# Designing a nanobody against a DUF2195 family protein

The target was a DUF2195 family protein from Zoogloeaceae: MLGAVFLSTACAAVDGPVMPLPAMDNRLADCVDLVPRSLRVEHGSLWLDADATVIQPIGACGCVSAMAGYHSLVLQGGRQILLHRGEVNLKSGGLKAFDLGAVGADGDARTLRLMCAGPR

The starting nanobody, numbered sequentially along its chain, was: DVQLVESGGGLVQPGGSLRLSCAASGDISGIVLTGWYRQAPGKQRELVATIDIDGYLNYADSVKGRFTISRDNAKNTVYLQMNSLRPEDTAVYYCNALQPYGPIIFLFYWGQGTLVTVSS

Every effect described here rests on a computed assessment of a predicted structure, so neither structures nor outcomes were measured.

## Round 1: D54L/L98Y/P103V/F106Q

We begin with binder D54, which grazed target H43, and L98, which rested on target M19. In the binder's CDR3 loop, P103 and F106 made backbone hydrogen bonds with target L39 and M19, respectively, and F106 packed against target M19, L39, R40 and V41.

The modelled interaction got far weaker, and no reliable pose emerged. Polar glutamine may have suited that greasy patch poorly, but no single replacement could be blamed.

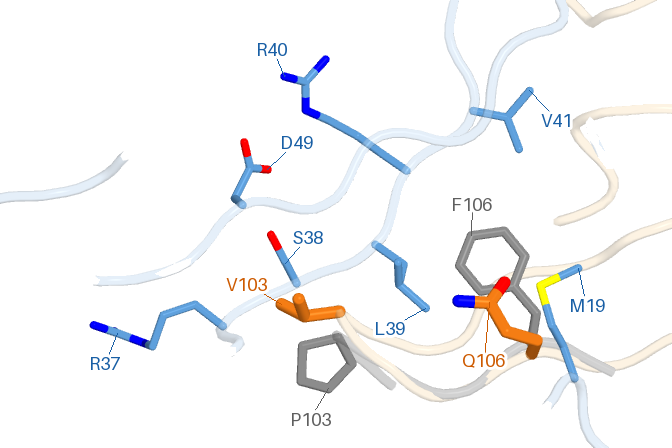
F106Q and P103V overlaid on the earlier pose near target M19 and R37 to V41, with old side chains gray, new ones orange and target residues blue. The close-ups each come from a single predicted structure, whose polar contacts are dashed; the discussion ignores those that don't recur across predictions.

## Round 2: P103L/L107N

Back in the starting design, P103 bonded to the backbone of target L39, while L107 lay against target V18. Replacing both was expected to hurt. The variant could not be placed with confidence, so losing proline's rigidity or leucine's nonpolar contact remained only possible explanations.

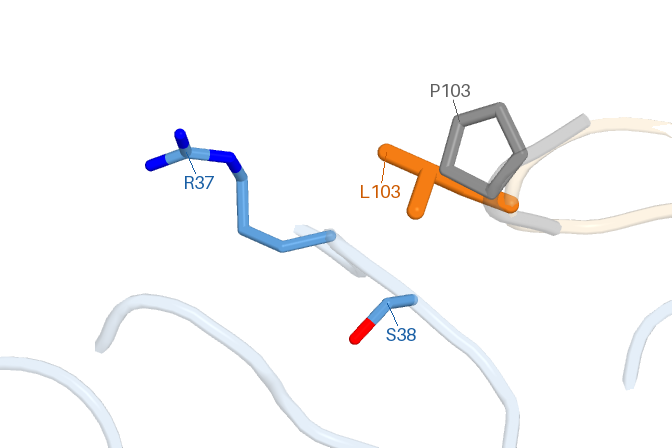
P103L overlaid on the earlier pose beside target R37 and S38.

## Round 3: I104L

Binder I104, in CDR3, sat against target L21, R37 and S38. With leucine there, the nanobody was predicted to bind more tightly. Leucine kept those neighbors and added target P36, suggesting that moving the side chain's branch point improved the fit. This became the working design.

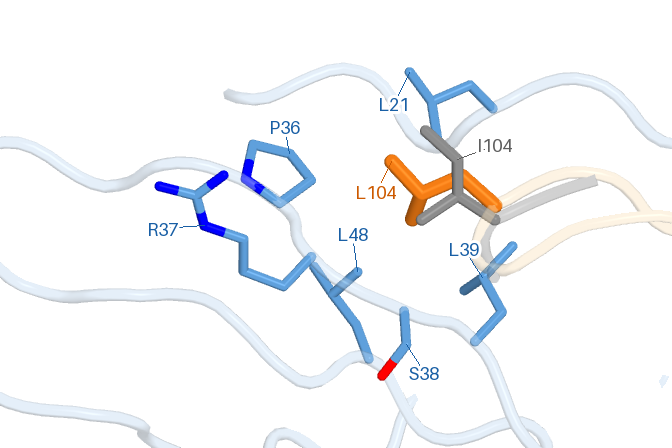
I104L among target L21, P36, R37 and S38.

## Round 4: L98Y/I105D

Binder L98 now touched target V103, and I105 only brushed target V18. The pair of replacements ranked far lower.

Y98 reached target M19 and V103 and hydrogen-bonded to the backbone of target G104, while binder Y37 lost target A105. D105 stayed peripheral. Extra bulk at 98 or negative charge at 105 may have outweighed the added contacts.

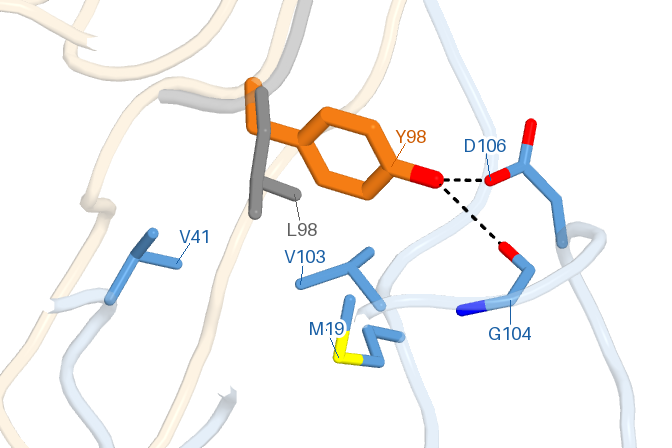
L98Y near target M19, V103 and G104.

## Round 5: P103V

Here the proline was replaced alone. It had leaned on target S38 and shared a backbone bond with target L39. The predicted effect was negative. Valine kept both interactions, so the contacts did not explain the loss; perhaps proline's ring held the loop in a useful shape.

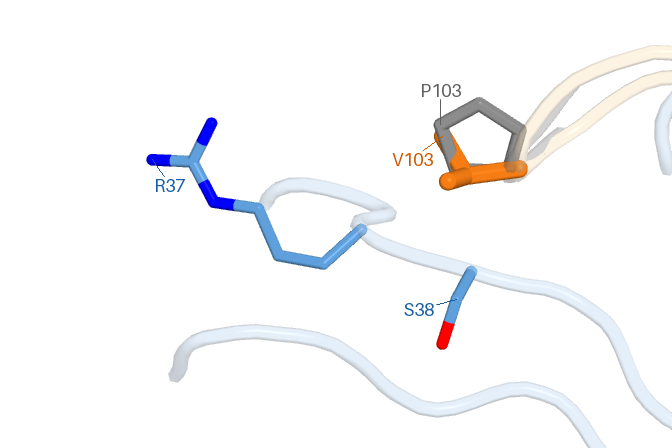
P103V beside target R37 and S38.

## Round 6: Y101F/L104H/L107F/F108E

Binder Y101 and L107 touched target V14, with L107 also on V18, and L104 occupied the patch around target L21. F108 had a backbone bond to target P17 and contacts with target M19 and G107.

This variant was predicted to bind far more weakly and had no dependable pose. Putting histidine and glutamate against largely nonpolar surfaces was a plausible cause.

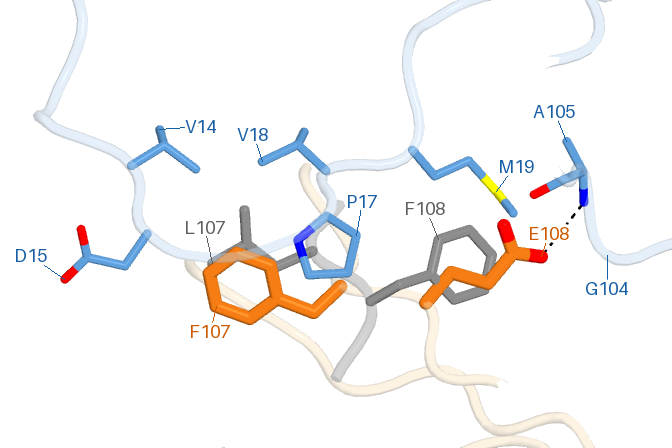
F108E and L107F near target V14, P17, V18 and M19.

## Round 7: L33E/Y56Q/L98V/F108Y

This round spanned all three binding loops. Binder L33 and L98 met target V103, Y56 met target H43, and F108 lay on target M19 and G107. The result ranked far lower, with its placement uncertain. A charge beside target V103 might have been costly, although nothing isolated it.

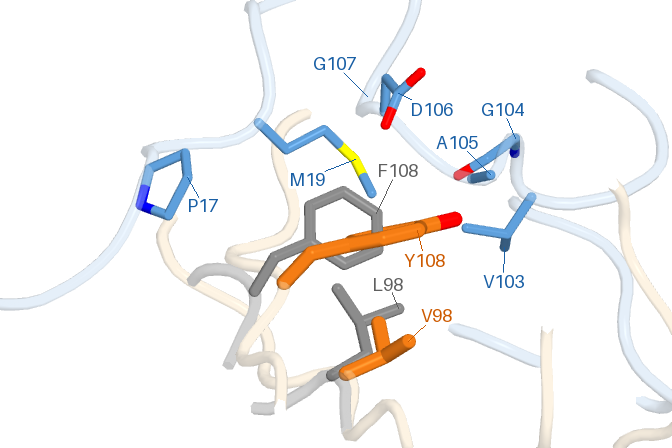
F108Y and L98V overlaid on the earlier pose near target M19, V103 and G107.

## Round 8: L104F/F106L/L107S/F108G

These CDR3 residues together covered target P17 to M19, L21 and P36 to V41, among others. Replacing them had a strongly negative predicted effect. No trustworthy pose remained, possibly because so much nonpolar surface was removed at once while position 104 grew bulkier.

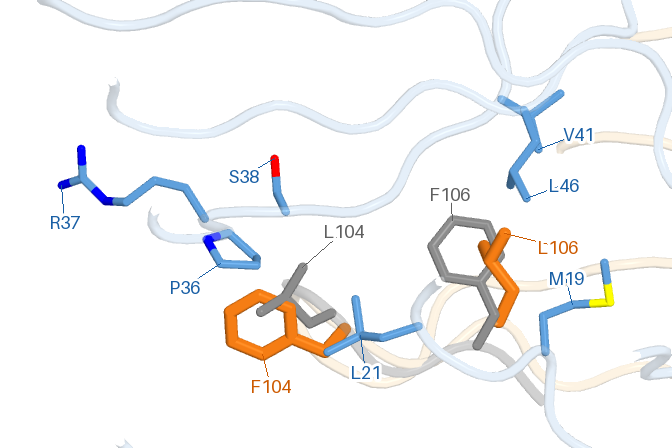
L104F and F106L near target M19, L21, P36 and V41.

## Round 9: F106Y/Y109R

Binder F106 nestled against target M19 and L39 to V41, whereas Y109 hardly reached target D15. The modelled interaction weakened.

Y106 gained a hydrogen bond to the backbone of target L39 but lost target R40 and V41, and R109 remained marginal. Despite new hydrogen bonds from binder Y37 and W110, the hydroxyl may have disturbed the packing too much.

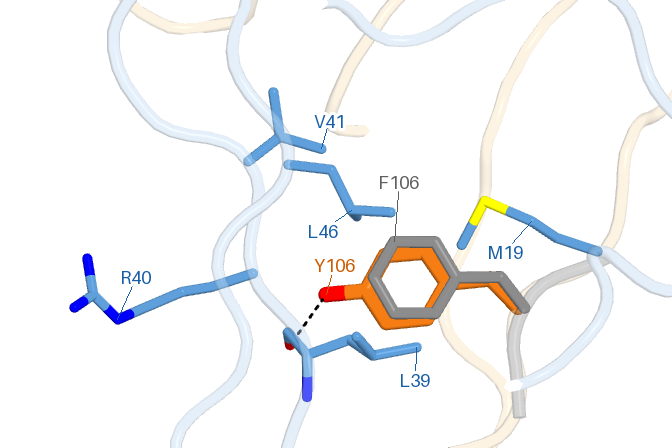
F106Y beside target M19, L39, R40 and V41.

## Round 10: L107Y

Binder L107 bridged target V14 and V18. Tyrosine left the ranking essentially unchanged and was not carried forward. Of those contacts it retained only V18, which suggested that touching V14 from here mattered little.

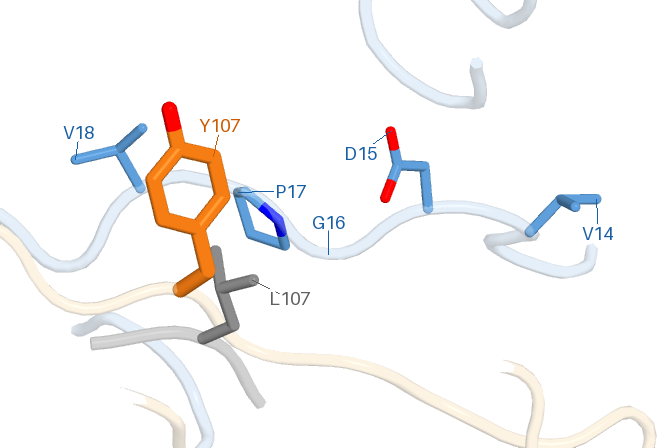
L107Y along target V14 to V18.

## Round 11: Y56K/F106Y/L107V/Y109F

Binder Y56 rested on target H43, F106 on the patch around target M19, and L107 on target V14 and V18; Y109 skimmed target D15. The combination was predicted to bind more weakly.

K56 kept its partner, V107 shifted to target G16, and F109 scarcely made contact. Notice that Y106 again lost target R40 and V41, adding to the suspicion against tyrosine there.

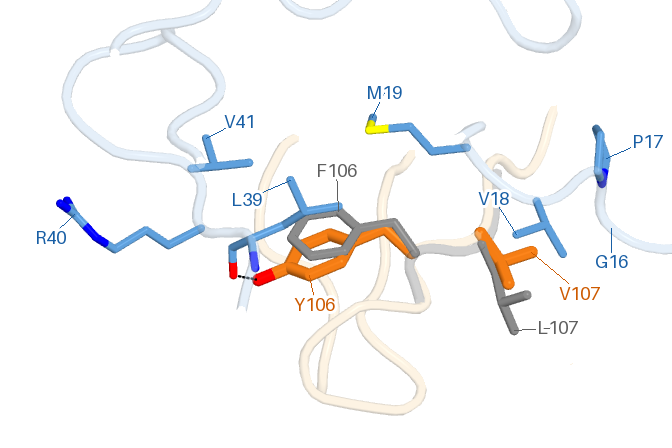
F106Y and L107V near target G16, V18, M19 and L39.

## Round 12: F108S

The ring of binder F108 touched target M19 and G107, and its backbone bonded to target P17. Serine made no appreciable difference to the prediction, and the working design kept phenylalanine.

S108 preserved the backbone bond without the packing, while binder L33 picked up target V41. Apparently the ring was dispensable.

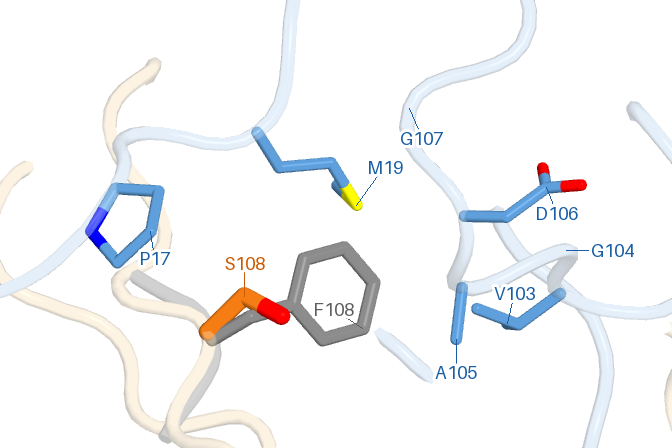
F108S near target P17, M19 and G107.

## Round 13: L107K/F108W

Now take the two neighbors together: L107 on target V14 and V18, and F108 on target M19 and G107. The modelled interaction got stronger, and both replacements joined the working design.

K107 formed a salt bridge with target D15 while still touching V18. W108 kept the backbone bond and spread across target M19, V103, G104 and A105. The charge pairing, the broader ring or both could have been responsible.

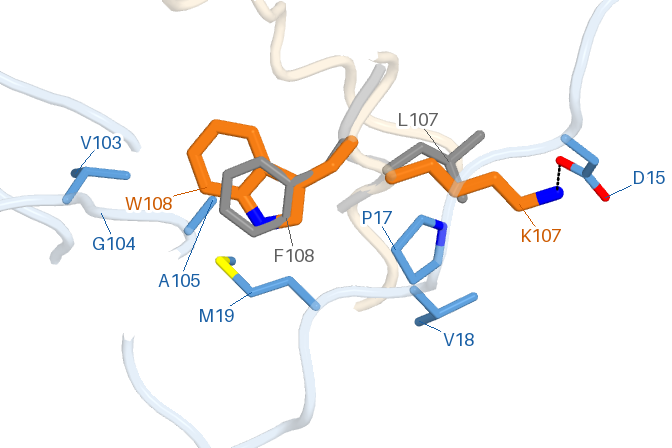
F108W and L107K near target D15, V18, M19 and V103.

## Round 14: Y56E/N96F/P103M/F106W

Binder Y56 contacted target H43 and G44, and N96 just reached target A105. P103 and F106 held their backbone bonds to target L39 and M19.

These replacements were expected to hurt badly, and the pose was unresolved. Losing proline fitted the earlier pattern, and tryptophan may have crowded position 106.

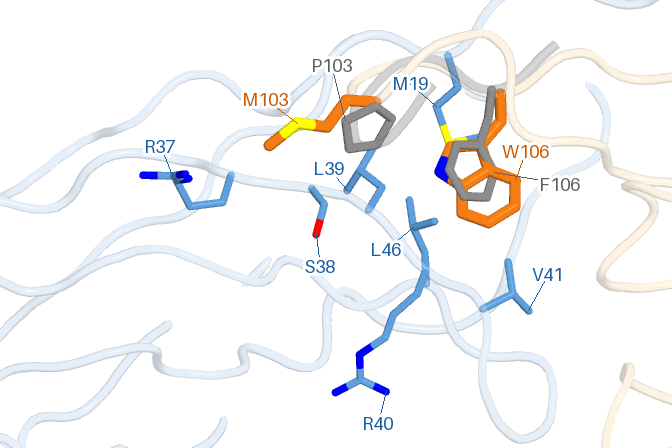
F106W and P103M near target M19, S38 and L39.

## Round 15: L98F/P103A

In the working design, L98 touched target M19, and P103 engaged target S38 and L39. The variant ranked far lower.

F98 added target V41 and V103, and A103 kept proline's contacts, but binder Y37 and W110 both let go of target A105. The larger ring may have shifted the interface, or alanine may have loosened the loop.

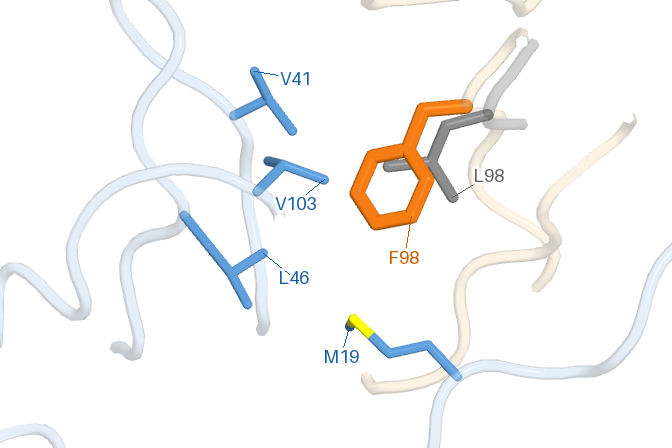
L98F among target M19, V41, L46 and V103.

## Round 16: I105E

Binder I105 made only glancing contact with target V18. With glutamate, predicted binding became far weaker.

E105 actually packed against V18, while contacts elsewhere were both gained and lost, giving no clear explanation. Together with round 4, this suggested that negative charge was unwelcome here, perhaps because it lost access to water beside a nonpolar residue.

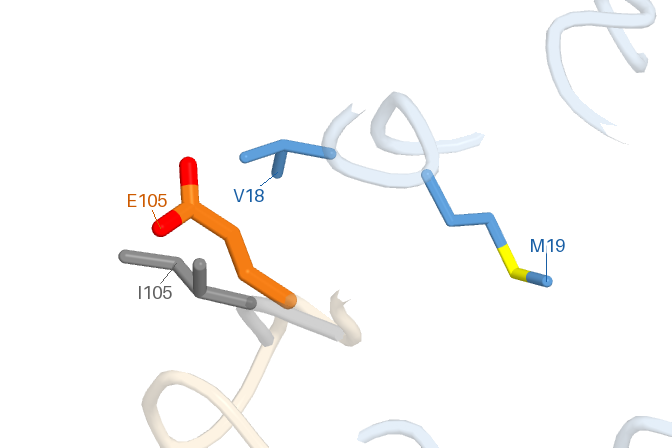
I105E beside target V18 and M19.

## Round 17: Y56R/L104F/I105L/F106L

Binder Y56 lay on target H43 and G44, and L104 on target L21 and P36 to S38. I105 grazed target V18, and F106 covered target M19 and L39. The predicted effect was negative.

L105 and L106 made additional contacts, but R56 lost target G44. F104 gained a backbone bond to target L39 yet packed only against S38, so its ring probably fitted less well than leucine.

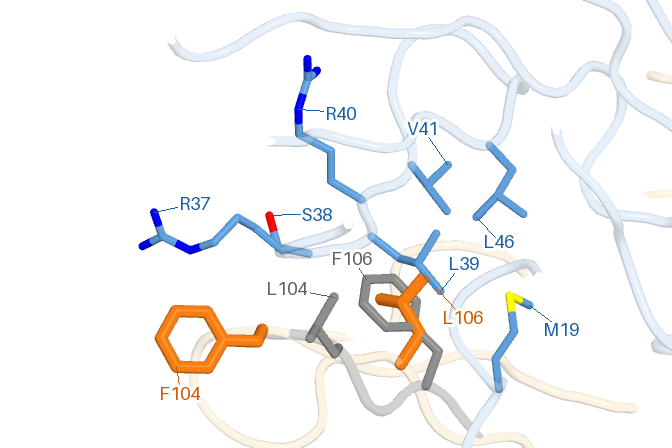
F106L and L104F near target M19, S38, L39 and R40.

## Round 18: P100Q/Y101L/G102A/F106L

Binder P100, Y101 and G102 had no consistent contact with the target, while F106 sat on target M19 and L39. This variant was predicted to bind more tightly and became the working design.

Q100 hydrogen-bonded to the backbone of target L39, L106 preserved phenylalanine's contacts, and L101 and A102 found no steady partner. Binder W108 and W110 also engaged target D106, as Y37 and W110 left target A105. The new bonds or a reshaped loop might have explained the gain, but no replacement was tested alone.

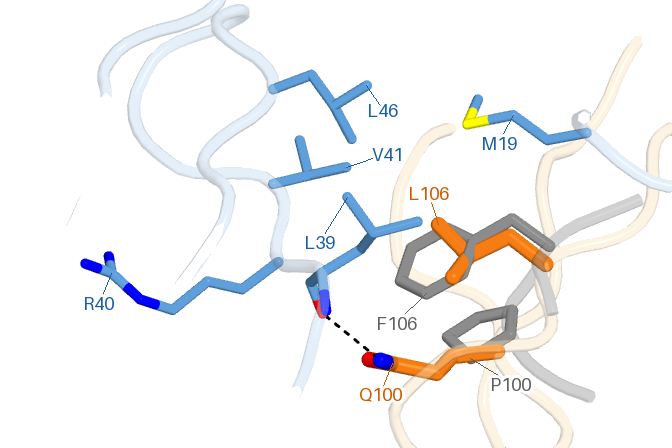
F106L and P100Q near target M19, L39 and V41.

## Round 19: L106M

Binder L106 touched target M19 and L39. Methionine ranked about level, so leucine stayed. M106 kept the backbone bond to target M19 and extended to target R40 and L46, suggesting that leucine already supplied the packing that mattered.

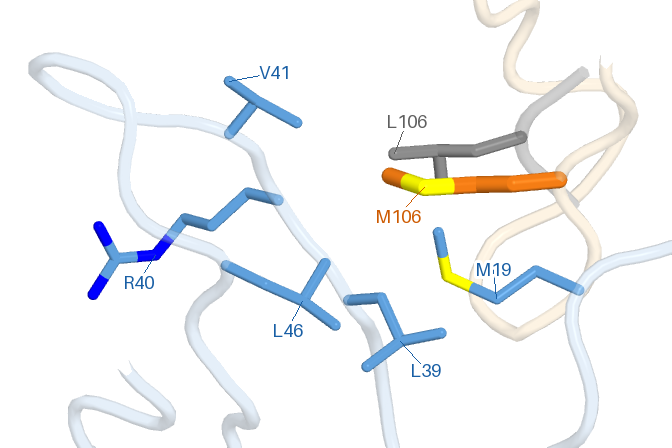
L106M among target M19, L39, R40 and L46.

## P100Q/Y101L/G102A/I104L/F106L/L107K/F108W

The best design came from round 18. It ranked far higher than the start, and its interface was predicted with confidence.

Its sequence was: DVQLVESGGGLVQPGGSLRLSCAASGDISGIVLTGWYRQAPGKQRELVATIDIDGYLNYADSVKGRFTISRDNAKNTVYLQMNSLRPEDTAVYYCNALQQLAPLILKWYWGQGTLVTVSS

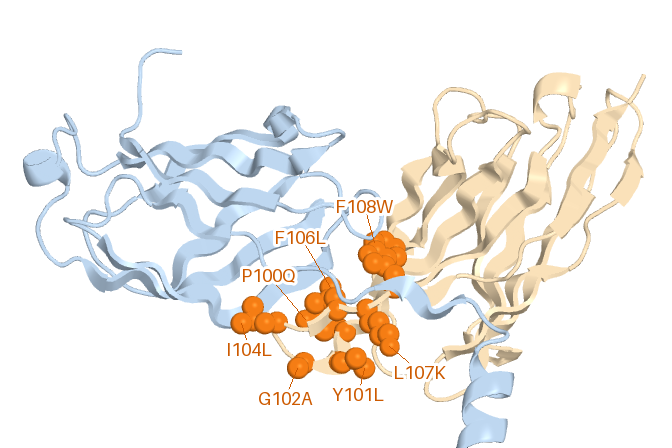
The whole final complex, with the target pale blue, the binder pale orange and side chains that differ from the start as orange spheres.

So what did this target want? The predictions favored a CDR3 that paired backbone to backbone with it, with binder positions 103, 106 and 108 meeting target L39, M19 and P17. Binder V32, L33, D52, Y56 and W110 supplied supporting contacts.

The clearest side-chain preferences in the binder were proline at 103 and leucine at 104. Position 106 accepted nonpolar phenylalanine, leucine or methionine. Lysine at 107, facing target D15, and tryptophan at 108 were favored as a pair, although both positions tolerated other residues. Glutamine at 100 likewise earned its place only as part of a group.

The predictions argued against an acidic residue at binder position 105 and against giving up proline at 103. Less certainly, because other replacements came with them, they disfavored aromatic rings at 98 or 104 and tyrosine at 106. Added contacts alone did not guarantee tighter predicted binding: shape and charge seemed to matter even where a residue hardly met the target.